# Antibody designs against a Bacillaceae DUF4183 domain-containing protein

Target: MNNNFCYCPPVPPTPPPPSNVLKAETSQYTAISDGVKTVYTNQDKVPEYSTSDILNPNDVSYINLFINGILQPATIYNVQPGSLQLLVDQSDIPRNGVPIILQFIKILSN

Starting antibody Fv, numbered sequentially along each chain: VH: QVQLQQSRAELARPGASVKMSCKASGYISNAHNLQWVKQRPGQALEWIGYIIPVIGFAKNNQKFKDKATLTADKSSSTAYMQLSSLTSDDSAVYYCARLEDKKGYWGQGTTLTVSS VL: DIVLTQSPAILSVTPGDSVSLSCRASQSVGKSLHWYQQRSHESPRLLITYASQLASGIPSRFSGNGSGTDFTLNINSVETEDFGMYFCQQDSRSPFTFGGGTKLEIK

Structure prediction before any mutation:
């Protein structure tokens, strides 16, 4: 039997399945340690390197804190609107010049 | 392990400029503070400044404000220091370092010789 | 600028001796005073951070104390690998500054 007999137009490619990856919006608060403070406010923001103030945690999906580029466990800090508190001993206060970066992630729904 | 690899020794004439590099390897974030230090033989170490590569923020010792320019390439984890209008006083070993890290990472140093 | 004055400039000792190196600040730096070792032909190495905290991998024969303006680095029972330069450094206030160093040399 000759398979060339049947006219079968090319099946259009099946559209790819919808992505299972949700979009996220991110914003960043950046401050620079003075070597002594454990509480950071919106007044400590470096505006040129920030896209937001310290947001309300209830308005975002989750938060990351980076101290000198190292991701910190949630047990060592507390975030409130306009306030970041480091729950560290004096010997663990970030040294003068160390960047403090708070990243806010809002996962969007479809 | 974090390792700071600095560029090779430089020989320059007075009035020239040089640009030296410091490349971080290992699990290093571009968000870290990276400092530059000058060491002349028989003299105290001098702090030149620091840069935070991920944001490009730099803070210079006022003594070096017109001498040293600190920059970084975020994509390659490389920091740069340019020294301009060189004089014999600029002959030294220059270190990059993460002075603020409790492990204390220092590069191997770059020797600059300015000869007339 | 905060001037850090180290003394003595040179300290000659026999291995096994215990020594103390001094660093004085021209104004208070709180506990923001750090100690470095530099052996001949090597990069500096962090010994003590925040006046008294031993850095990672540093032997317990090293210790530090002090606060404000007066700081001490102690080396208990000096070993042959300990000879070299010792610097203090402050980062309480910009510009960050270093002491002039103490050379620890074999008697």
């Amino acid at each position: 039997m000759n398979n060339n007999f049947c006219y079968c137009p090319p099946v259009p490619p099946t559209p790819p399945p919808p992505s299972n990856v949700l979009k996220a919006e991110t914003s960043q608060y950046t401050a620079i340690s003075d070597g002594v403070k454990t509480v950071y406010t919106n007044q400590d923001k470096v505006p040129e390197y920030s896209t937001s103030d310290i947001l309300n945690p209830n308005d975002v999906s989750y938060i990351n804190l980076f101290i000198n580029g190292i991701l910190q466990p949630a047990t060592i800090y507390n975030v409130q609107p306009g306030s970041l508190q480091l729950l560290v001993d004096q010997s663990d206060i970030p040294r003068n010049g160390v960047p403090i970066i708070l990243q806010f992630i809002k996962i969007l729904s479809n | 392990q974090v390792q700071l690899q600095q560029s090779r020794a430089e020989l320059a004439r007075p009035g020239a400029s040089v640009k030296m590099s410091c490349k971080a390897s290992g699990y290093i974030s571009n968000a870290h503070n990276l400092q530059w230090v000058k060491q002349r033989p028989g003299q105290a170490l001098e702090w030149i400044g620091y840069i935070i590569p991920v944001i490009g923020f730099a803070k210079n010792n006022q003594k070096f404000k017109d001498k040293a320019t600190l920059t970084a390439d975020k994509s390659s984890s490389t920091a740069y220091m340019q020294l301009s209008s060189l004089t014999s006083d600029d002959s030294a070993v220059y270190y990059c370092a993460r002075l603020e890290d409790k492990k204390g990472y220092w590069g191997q140093g770059t020797t600059l010789t300015v000869s007339s | 600028d905060i001037v850090l004055t180290q003394s003595p400039a040179i300290l000659s000792v026999t291995p096994g001796d215990s020594v103390s190196l001094s660093c004085r600040a021209s104004q208070s730096v709180g506990k923001s005073l750090h100690w470095y070792q530099q052996r001949s032909h090597e990069s500096p190495r962090l010994l003590i951070t925040y006046a008294s905290q031993l850095a990672s991998g540093i032997p317990s024969r090293f210790s530090g104390n002090g606060s404000g303006t007066d700081f001490t680095l102690n080396i208990n029972s000096v070993e042959t690998e300990d000879f070299g330069m010792y610097f203090c450094q402050q980062d309480s206030r910009s510009p960050f500054t270093f002491g002039g160093g103490t050379k620890l040399e074999i008697k």

None of these antibodies has been made or assayed, so every structure and binding effect is a prediction.

## Heavy-chain Y50R and F57L, light-chain R93V

Heavy-chain Y50 rests on target G97, heavy-chain F57 lies against target I32 and Y49, and light-chain R93 grazes target N96. The predicted effect is negative. The variant cannot be placed reliably, so the cause is unclear, and the start remains the working design.

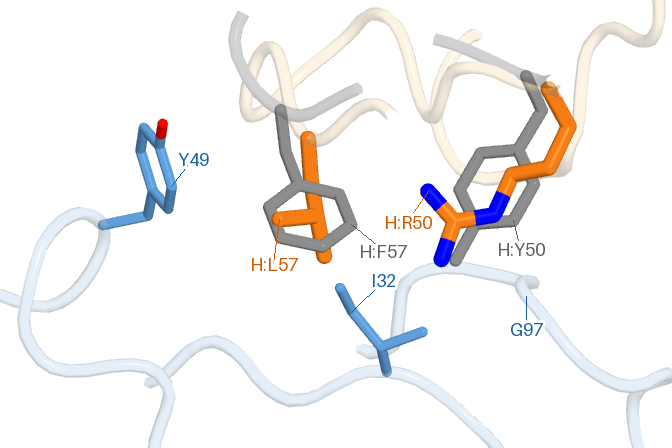
Heavy-chain Y50R and F57L overlaid on the earlier pose near target I32, Y49 and G97, with old side chains gray, new ones orange and the target blue. Each close-up shows one of several predicted models, with close polar atoms joined by dashes; only those that persist from model to model count as bonds in the text.

## Heavy-chain I55Y and E100K, light-chain Y50L

Heavy-chain I55 touches target Y49, and heavy-chain E100 hydrogen-bonds to target N68 beside R95 and V98. Light-chain Y50 covers target S91 and R95 and bonds to the I93 backbone. The predicted effect is strongly negative, with no dependable pose. Lysine may be repelled by target R95, and leucine lacks tyrosine's hydroxyl.

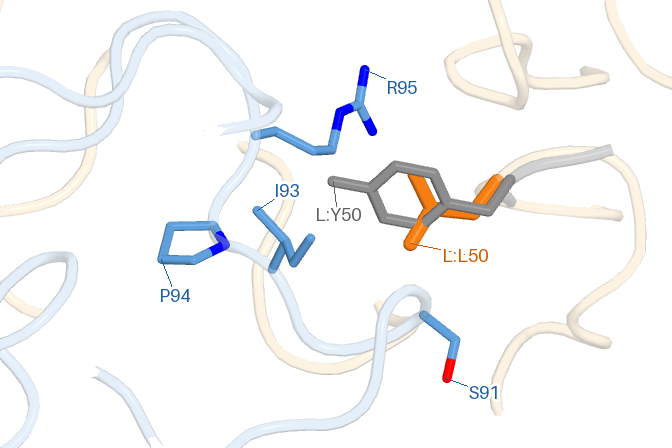
Light-chain Y50L overlaid on the earlier pose near target S91, I93 and R95.

## Heavy-chain I52S and G56Y

In CDR-H2, I52 sits against target I32 and P99, while G56 skims target Y49. Together the swaps have a large negative predicted effect. The pose is uncertain, but serine probably gives up hydrophobic contact, and tyrosine may crowd the loop.

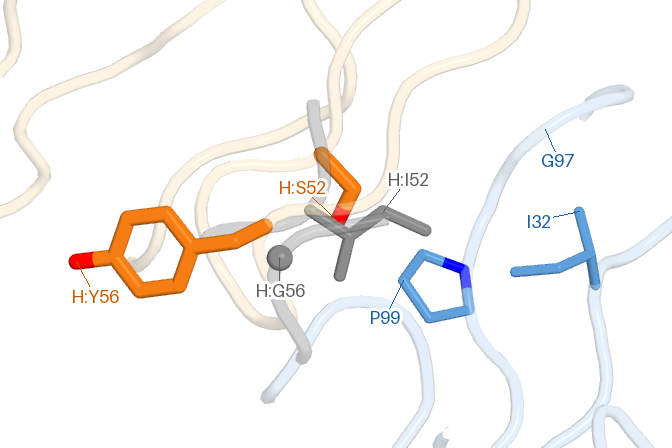
Heavy-chain I52S and G56Y near target I32, G97 and P99.

## Heavy-chain Y50F, light-chain Y50I

These tyrosines meet target G97 (heavy-chain) and target S91, I93 and R95 (light-chain). The predicted effect is sharply negative, and no clear binding mode emerges. Either hydroxyl could matter, as could the light-chain ring.

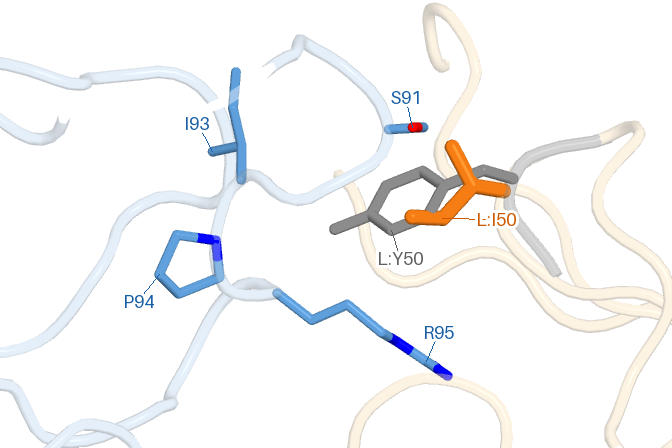
Light-chain Y50I overlaid on the earlier pose near target S91, I93 and R95.

## Heavy-chain Y50F and I55M, light-chain D91E and S92G

Heavy-chain Y50 and I55 touch target G97 and Y49, respectively. Light-chain D91 forms a salt bridge with target R95, and both it and light-chain S92 hydrogen-bond to target N96 through their backbones. Though mostly conservative, the swaps have a strongly negative predicted effect. Placement is unreliable; perhaps glutamate overshoots the arginine or glycine loosens CDR-L3.

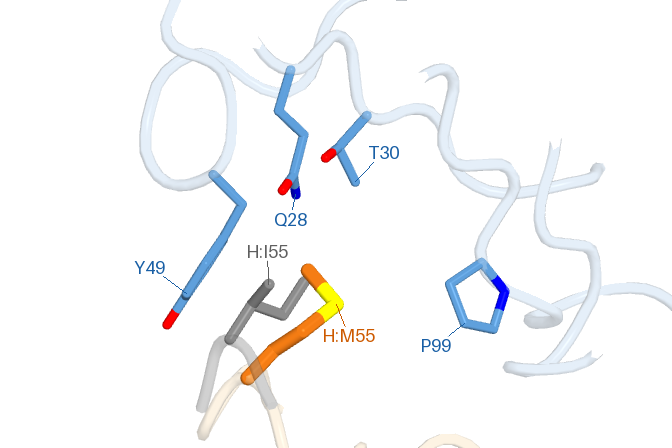
Heavy-chain I55M near target Q28, T30, Y49 and P99.

## Light-chain Y50D, D91V and F96M

Light-chain Y50 and D91 both engage target R95, and light-chain F96 leans on target N96. The predicted effect is large and negative, leaving the pose unresolved. Losing a salt bridge and both rings plausibly strips this target loop of support.

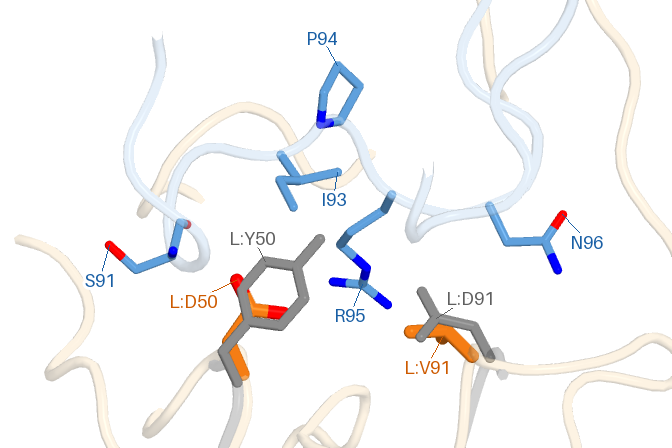
Light-chain Y50D and D91V overlaid on the earlier pose near target S91, R95 and N96.

## Heavy-chain N33W, light-chain D91A

Heavy-chain N33 hydrogen-bonds to target N68 and the G97 backbone, while light-chain D91 pairs with target R95. Here the predicted effect is heavily negative, without a trustworthy pose. Tryptophan may be too bulky for this polar spot, and alanine cannot balance the arginine's charge.

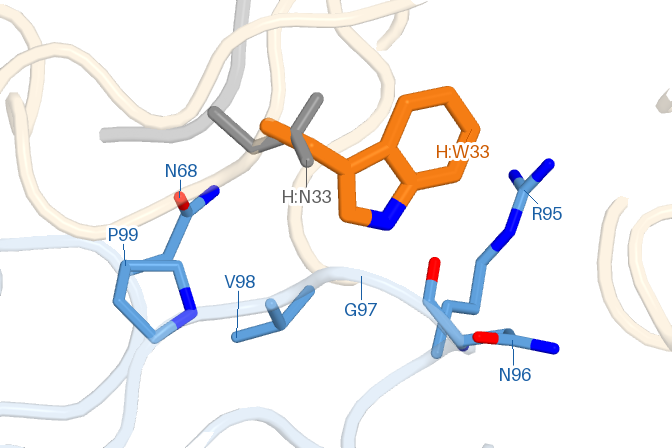
Heavy-chain N33W overlaid on the earlier pose near target N68, G97 and V98.

## Heavy-chain V54A and E100R, light-chain T49I

Heavy-chain V54 has no lasting contact, heavy-chain E100 meets target N68, R95 and V98, and light-chain framework T49 brushes target R95. The predicted effect is strongly negative. The pose is undetermined, but as with E100K, a positive charge beside target R95 is a suspect.

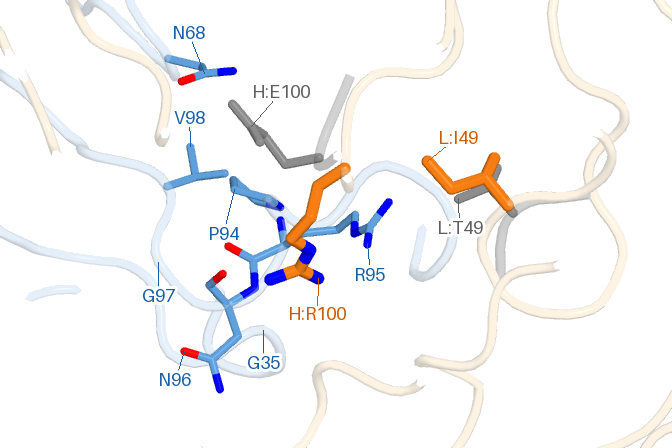
Heavy-chain E100R and light-chain T49I overlaid on the earlier pose near target N68, R95 and V98.

## Heavy-chain F57V and R98K

Heavy-chain F57 spans target I32 and Y49, whereas heavy-chain R98 makes no steady target contact. A large negative effect is predicted, with no settled pose. Valine may be too short, or lysine may change how CDR-H3 is supported.

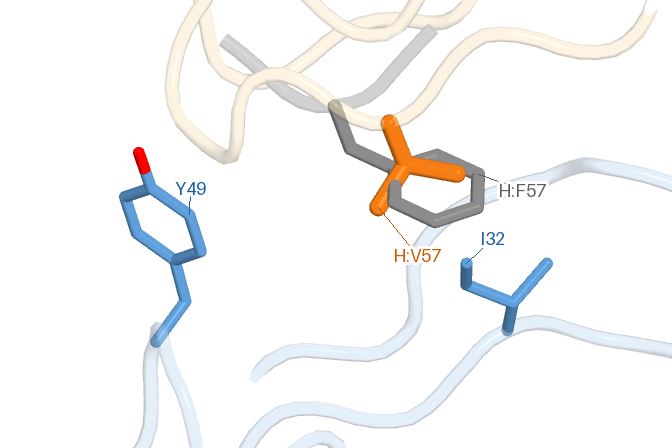
Heavy-chain F57V near target I32 and Y49.

## Heavy-chain A31G and F57L

Heavy-chain A31 lightly touches target N68, G69 and P99, and heavy-chain F57 lies on target I32 and Y49. The predicted effect is positive, and this becomes the working design. Heavy-chain G31 makes a backbone-to-backbone hydrogen bond with target G69, while heavy-chain L57 keeps the Y49 contact. CDR-H1 may settle closer to the target, though neither swap is tested alone.

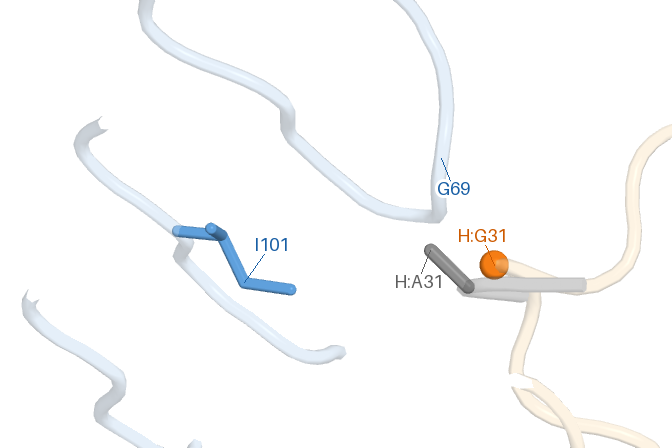
Heavy-chain A31G near target G69 and I101.

## Heavy-chain G31A, H32Y and E100S, light-chain F96Y

Heavy-chain G31 bonds to target G69, H32 touches target N68, and E100 now rests against target R95 and V98. Light-chain F96 contacts target N96. The predicted effect is negative, so the working design stands.

Alanine keeps the G69 bond, which therefore does not require glycine. Heavy-chain Y32 still touches target N68, and light-chain Y96 adds a bond to the target N96 backbone. Heavy-chain S100 loses target V98 and the charge near R95, which may outweigh that gain.

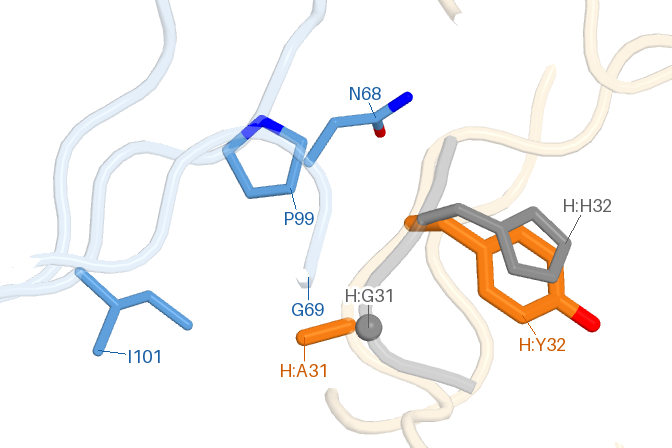
Heavy-chain G31A and H32Y near target N68, G69 and P99.

## Heavy-chain H32G and E100D, light-chain G30R and Q53K

Heavy-chain H32 touches target N68, and heavy-chain E100 touches target R95 and V98. Light-chain G30 has no regular partner, and light-chain Q53 lies against target S91. This set has a positive predicted effect and is carried forward.

Heavy-chain G32 makes only glancing contacts, but heavy-chain D100 bonds to target N68 and heavy-chain R98 to its backbone. Light-chain K53 adds a salt bridge with target D92, and light-chain R30 grazes target V36. The smaller heavy-chain residues may make room around N68, though the new charge pair could matter as much.

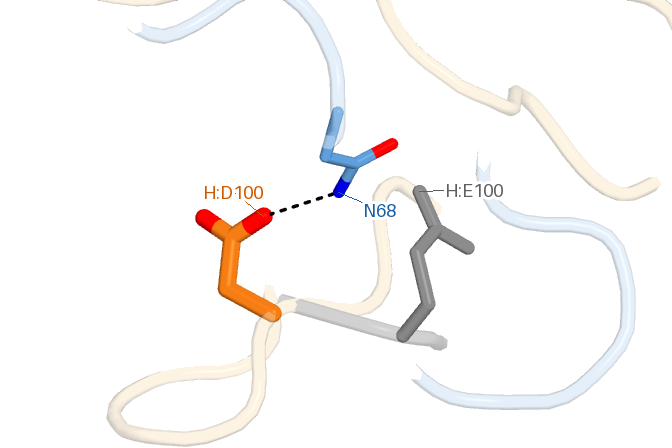
Heavy-chain E100D beside target N68, with the old binder overlaid on the new pose.

## Heavy-chain G32S and Y50P

Heavy-chain G32 skims target N68, G69 and P99, and heavy-chain Y50 rests on target G97. The predicted effect is strongly negative. Serine gains a bond to the target N68 backbone, but proline makes no steady contact, and heavy-chain N33 no longer nestles against target G97. Uncovering G97 likely costs more than the bond returns, and proline may distort its strand.

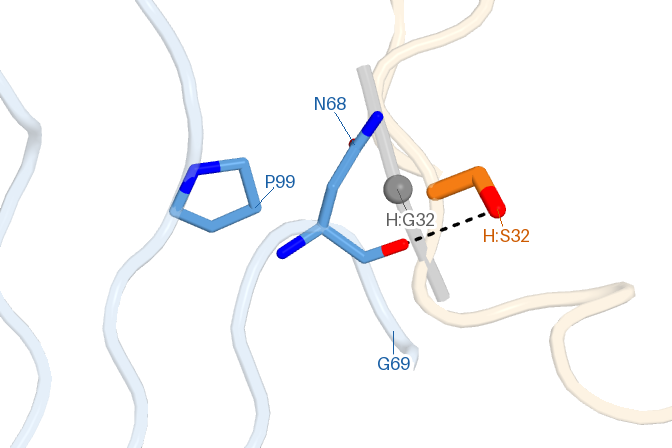
Heavy-chain G32S near target N68, G69 and P99.

## Heavy-chain L57W, light-chain Y50V

Heavy-chain L57 now touches target I32 and Y49. Light-chain Y50 lies along target S91, I93 and R95 and bonds to the backbones of G35, I93 and P94. The effect is predicted to be negative. Tryptophan trades target I32 for V46, valine retains only target S91, and light-chain K53 slips off that serine. The lost tyrosine network seems the likelier cause.

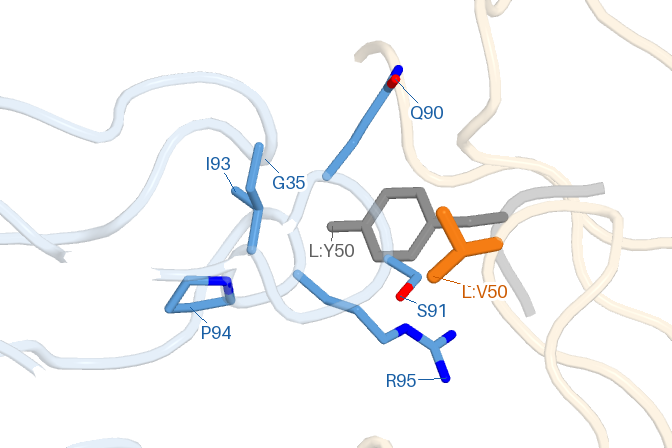
Light-chain Y50V near target G35, S91, I93, P94 and R95.

## Heavy-chain Y50M, light-chain D91I

Heavy-chain Y50 covers target G97, while light-chain D91 holds target R95 and N96. The predicted effect is severely negative, and no credible pose results. Isoleucine would leave the arginine short of a counter-charge, though methionine may share the blame.

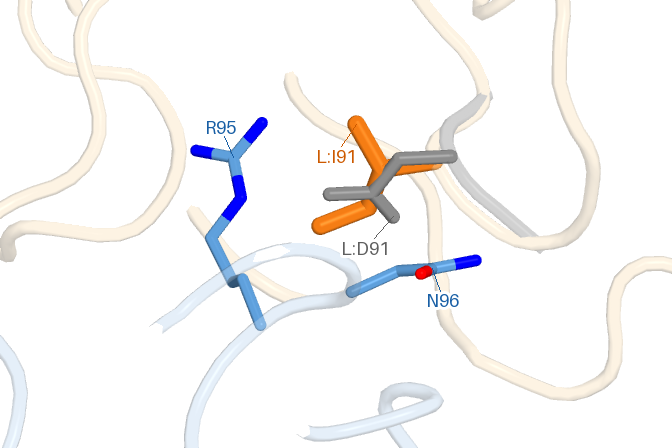
Light-chain D91I overlaid on the earlier pose near target R95 and N96.

## Heavy-chain Y50Q, I52D and D100T, light-chain Y50S

Heavy-chain Y50, I52 and D100 meet target G97, P99 and N68, respectively, and light-chain Y50 engages target G35, S91 and I93 through R95. The combined predicted effect is large and negative.

Heavy-chain Q50 bonds to the target G97 backbone, D52 scarcely reaches target P99, and T100 exchanges target N68 for a backbone bond to R95. Light-chain S50 has no steady contact. The new hydrogen bonds apparently cannot replace the lost packing.

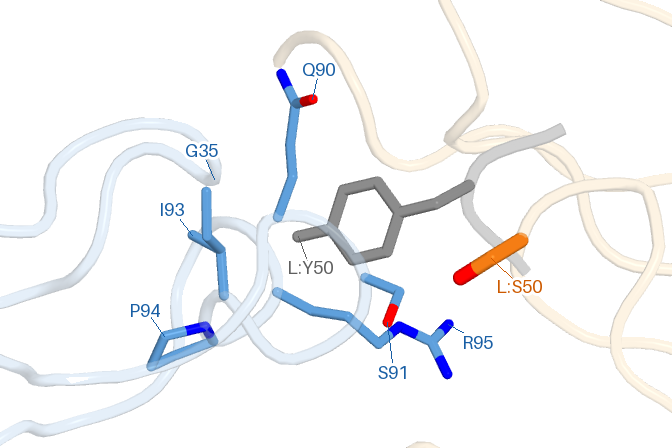
Light-chain Y50S near target G35, S91, I93, P94 and R95.

## Light-chain H34E, A55G and S94T

Light-chain H34 lies against target R95, while light-chain A55 and S94 have no consistent contacts. The predicted effect is positive, making this the working design.

Light-chain E34 forms a salt bridge with target R95, and light-chain T49 now bonds to that arginine in place of light-chain Y36. Light-chain G55 still makes no steady contact, and T94 only brushes target N96. The added acid is the most plausible source of the gain, although it is not isolated.

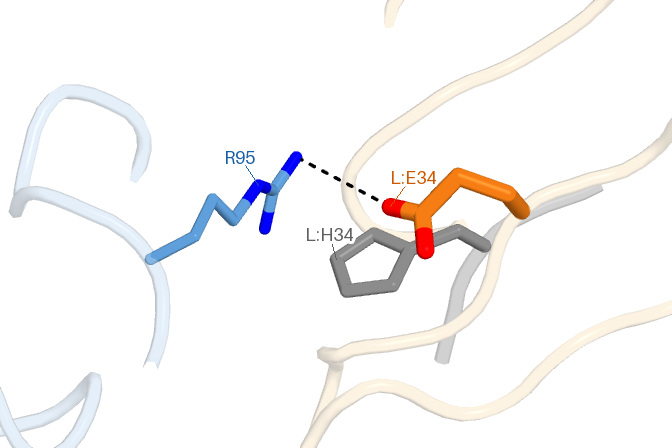
Light-chain H34E beside target R95.

## What this target wants from a binder

The best design carries heavy-chain A31G, H32G, F57L and E100D with light-chain G30R, H34E, Q53K, A55G and S94T. Its predicted binding is far better than the start's, with a confidently modelled interface.

Final sequence: VH: QVQLQQSRAELARPGASVKMSCKASGYISNGGNLQWVKQRPGQALEWIGYIIPVIGLAKNNQKFKDKATLTADKSSSTAYMQLSSLTSDDSAVYYCARLDDKKGYWGQGTTLTVSS VL: DIVLTQSPAILSVTPGDSVSLSCRASQSVRKSLEWYQQRSHESPRLLITYASKLGSGIPSRFSGNGSGTDFTLNINSVETEDFGMYFCQQDSRTPFTFGGGTKLEIK

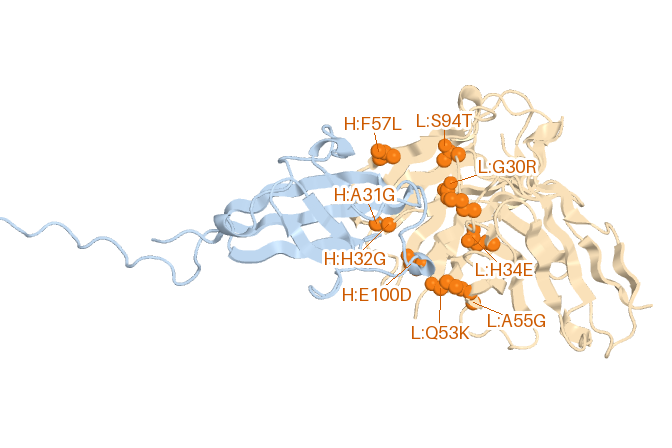
The final complex, with the target pale blue, the binder pale orange and side chains that differ from the start as orange spheres.

Since swaps always come in groups, these preferences are inferred. The predictions favor acids around target R95, namely light-chain E34 and D91, with light-chain Y50 lying against the arginine and the helix at target Q90 and S91. Light-chain K53 suits target D92, although heavy-chain D101 remains uncomfortably close to that like charge.

Near target N68 and G69, they favor glycines at heavy-chain 31 and 32, with hydrogen bonds from heavy-chain N30, N33, R98 and D100. Hydrophobic cover comes from light-chain F96 on target N96, heavy-chain Y50 on target G97, heavy-chain I52 on target P99, and heavy-chain I55 and L57 on target Y49.

The predictions argue against a positive charge at heavy-chain 100, a small polar residue at heavy-chain 52, and replacing either Y50 or light-chain D91. An extra hydrogen bond is a poor trade when it comes with lost packing or charge pairing.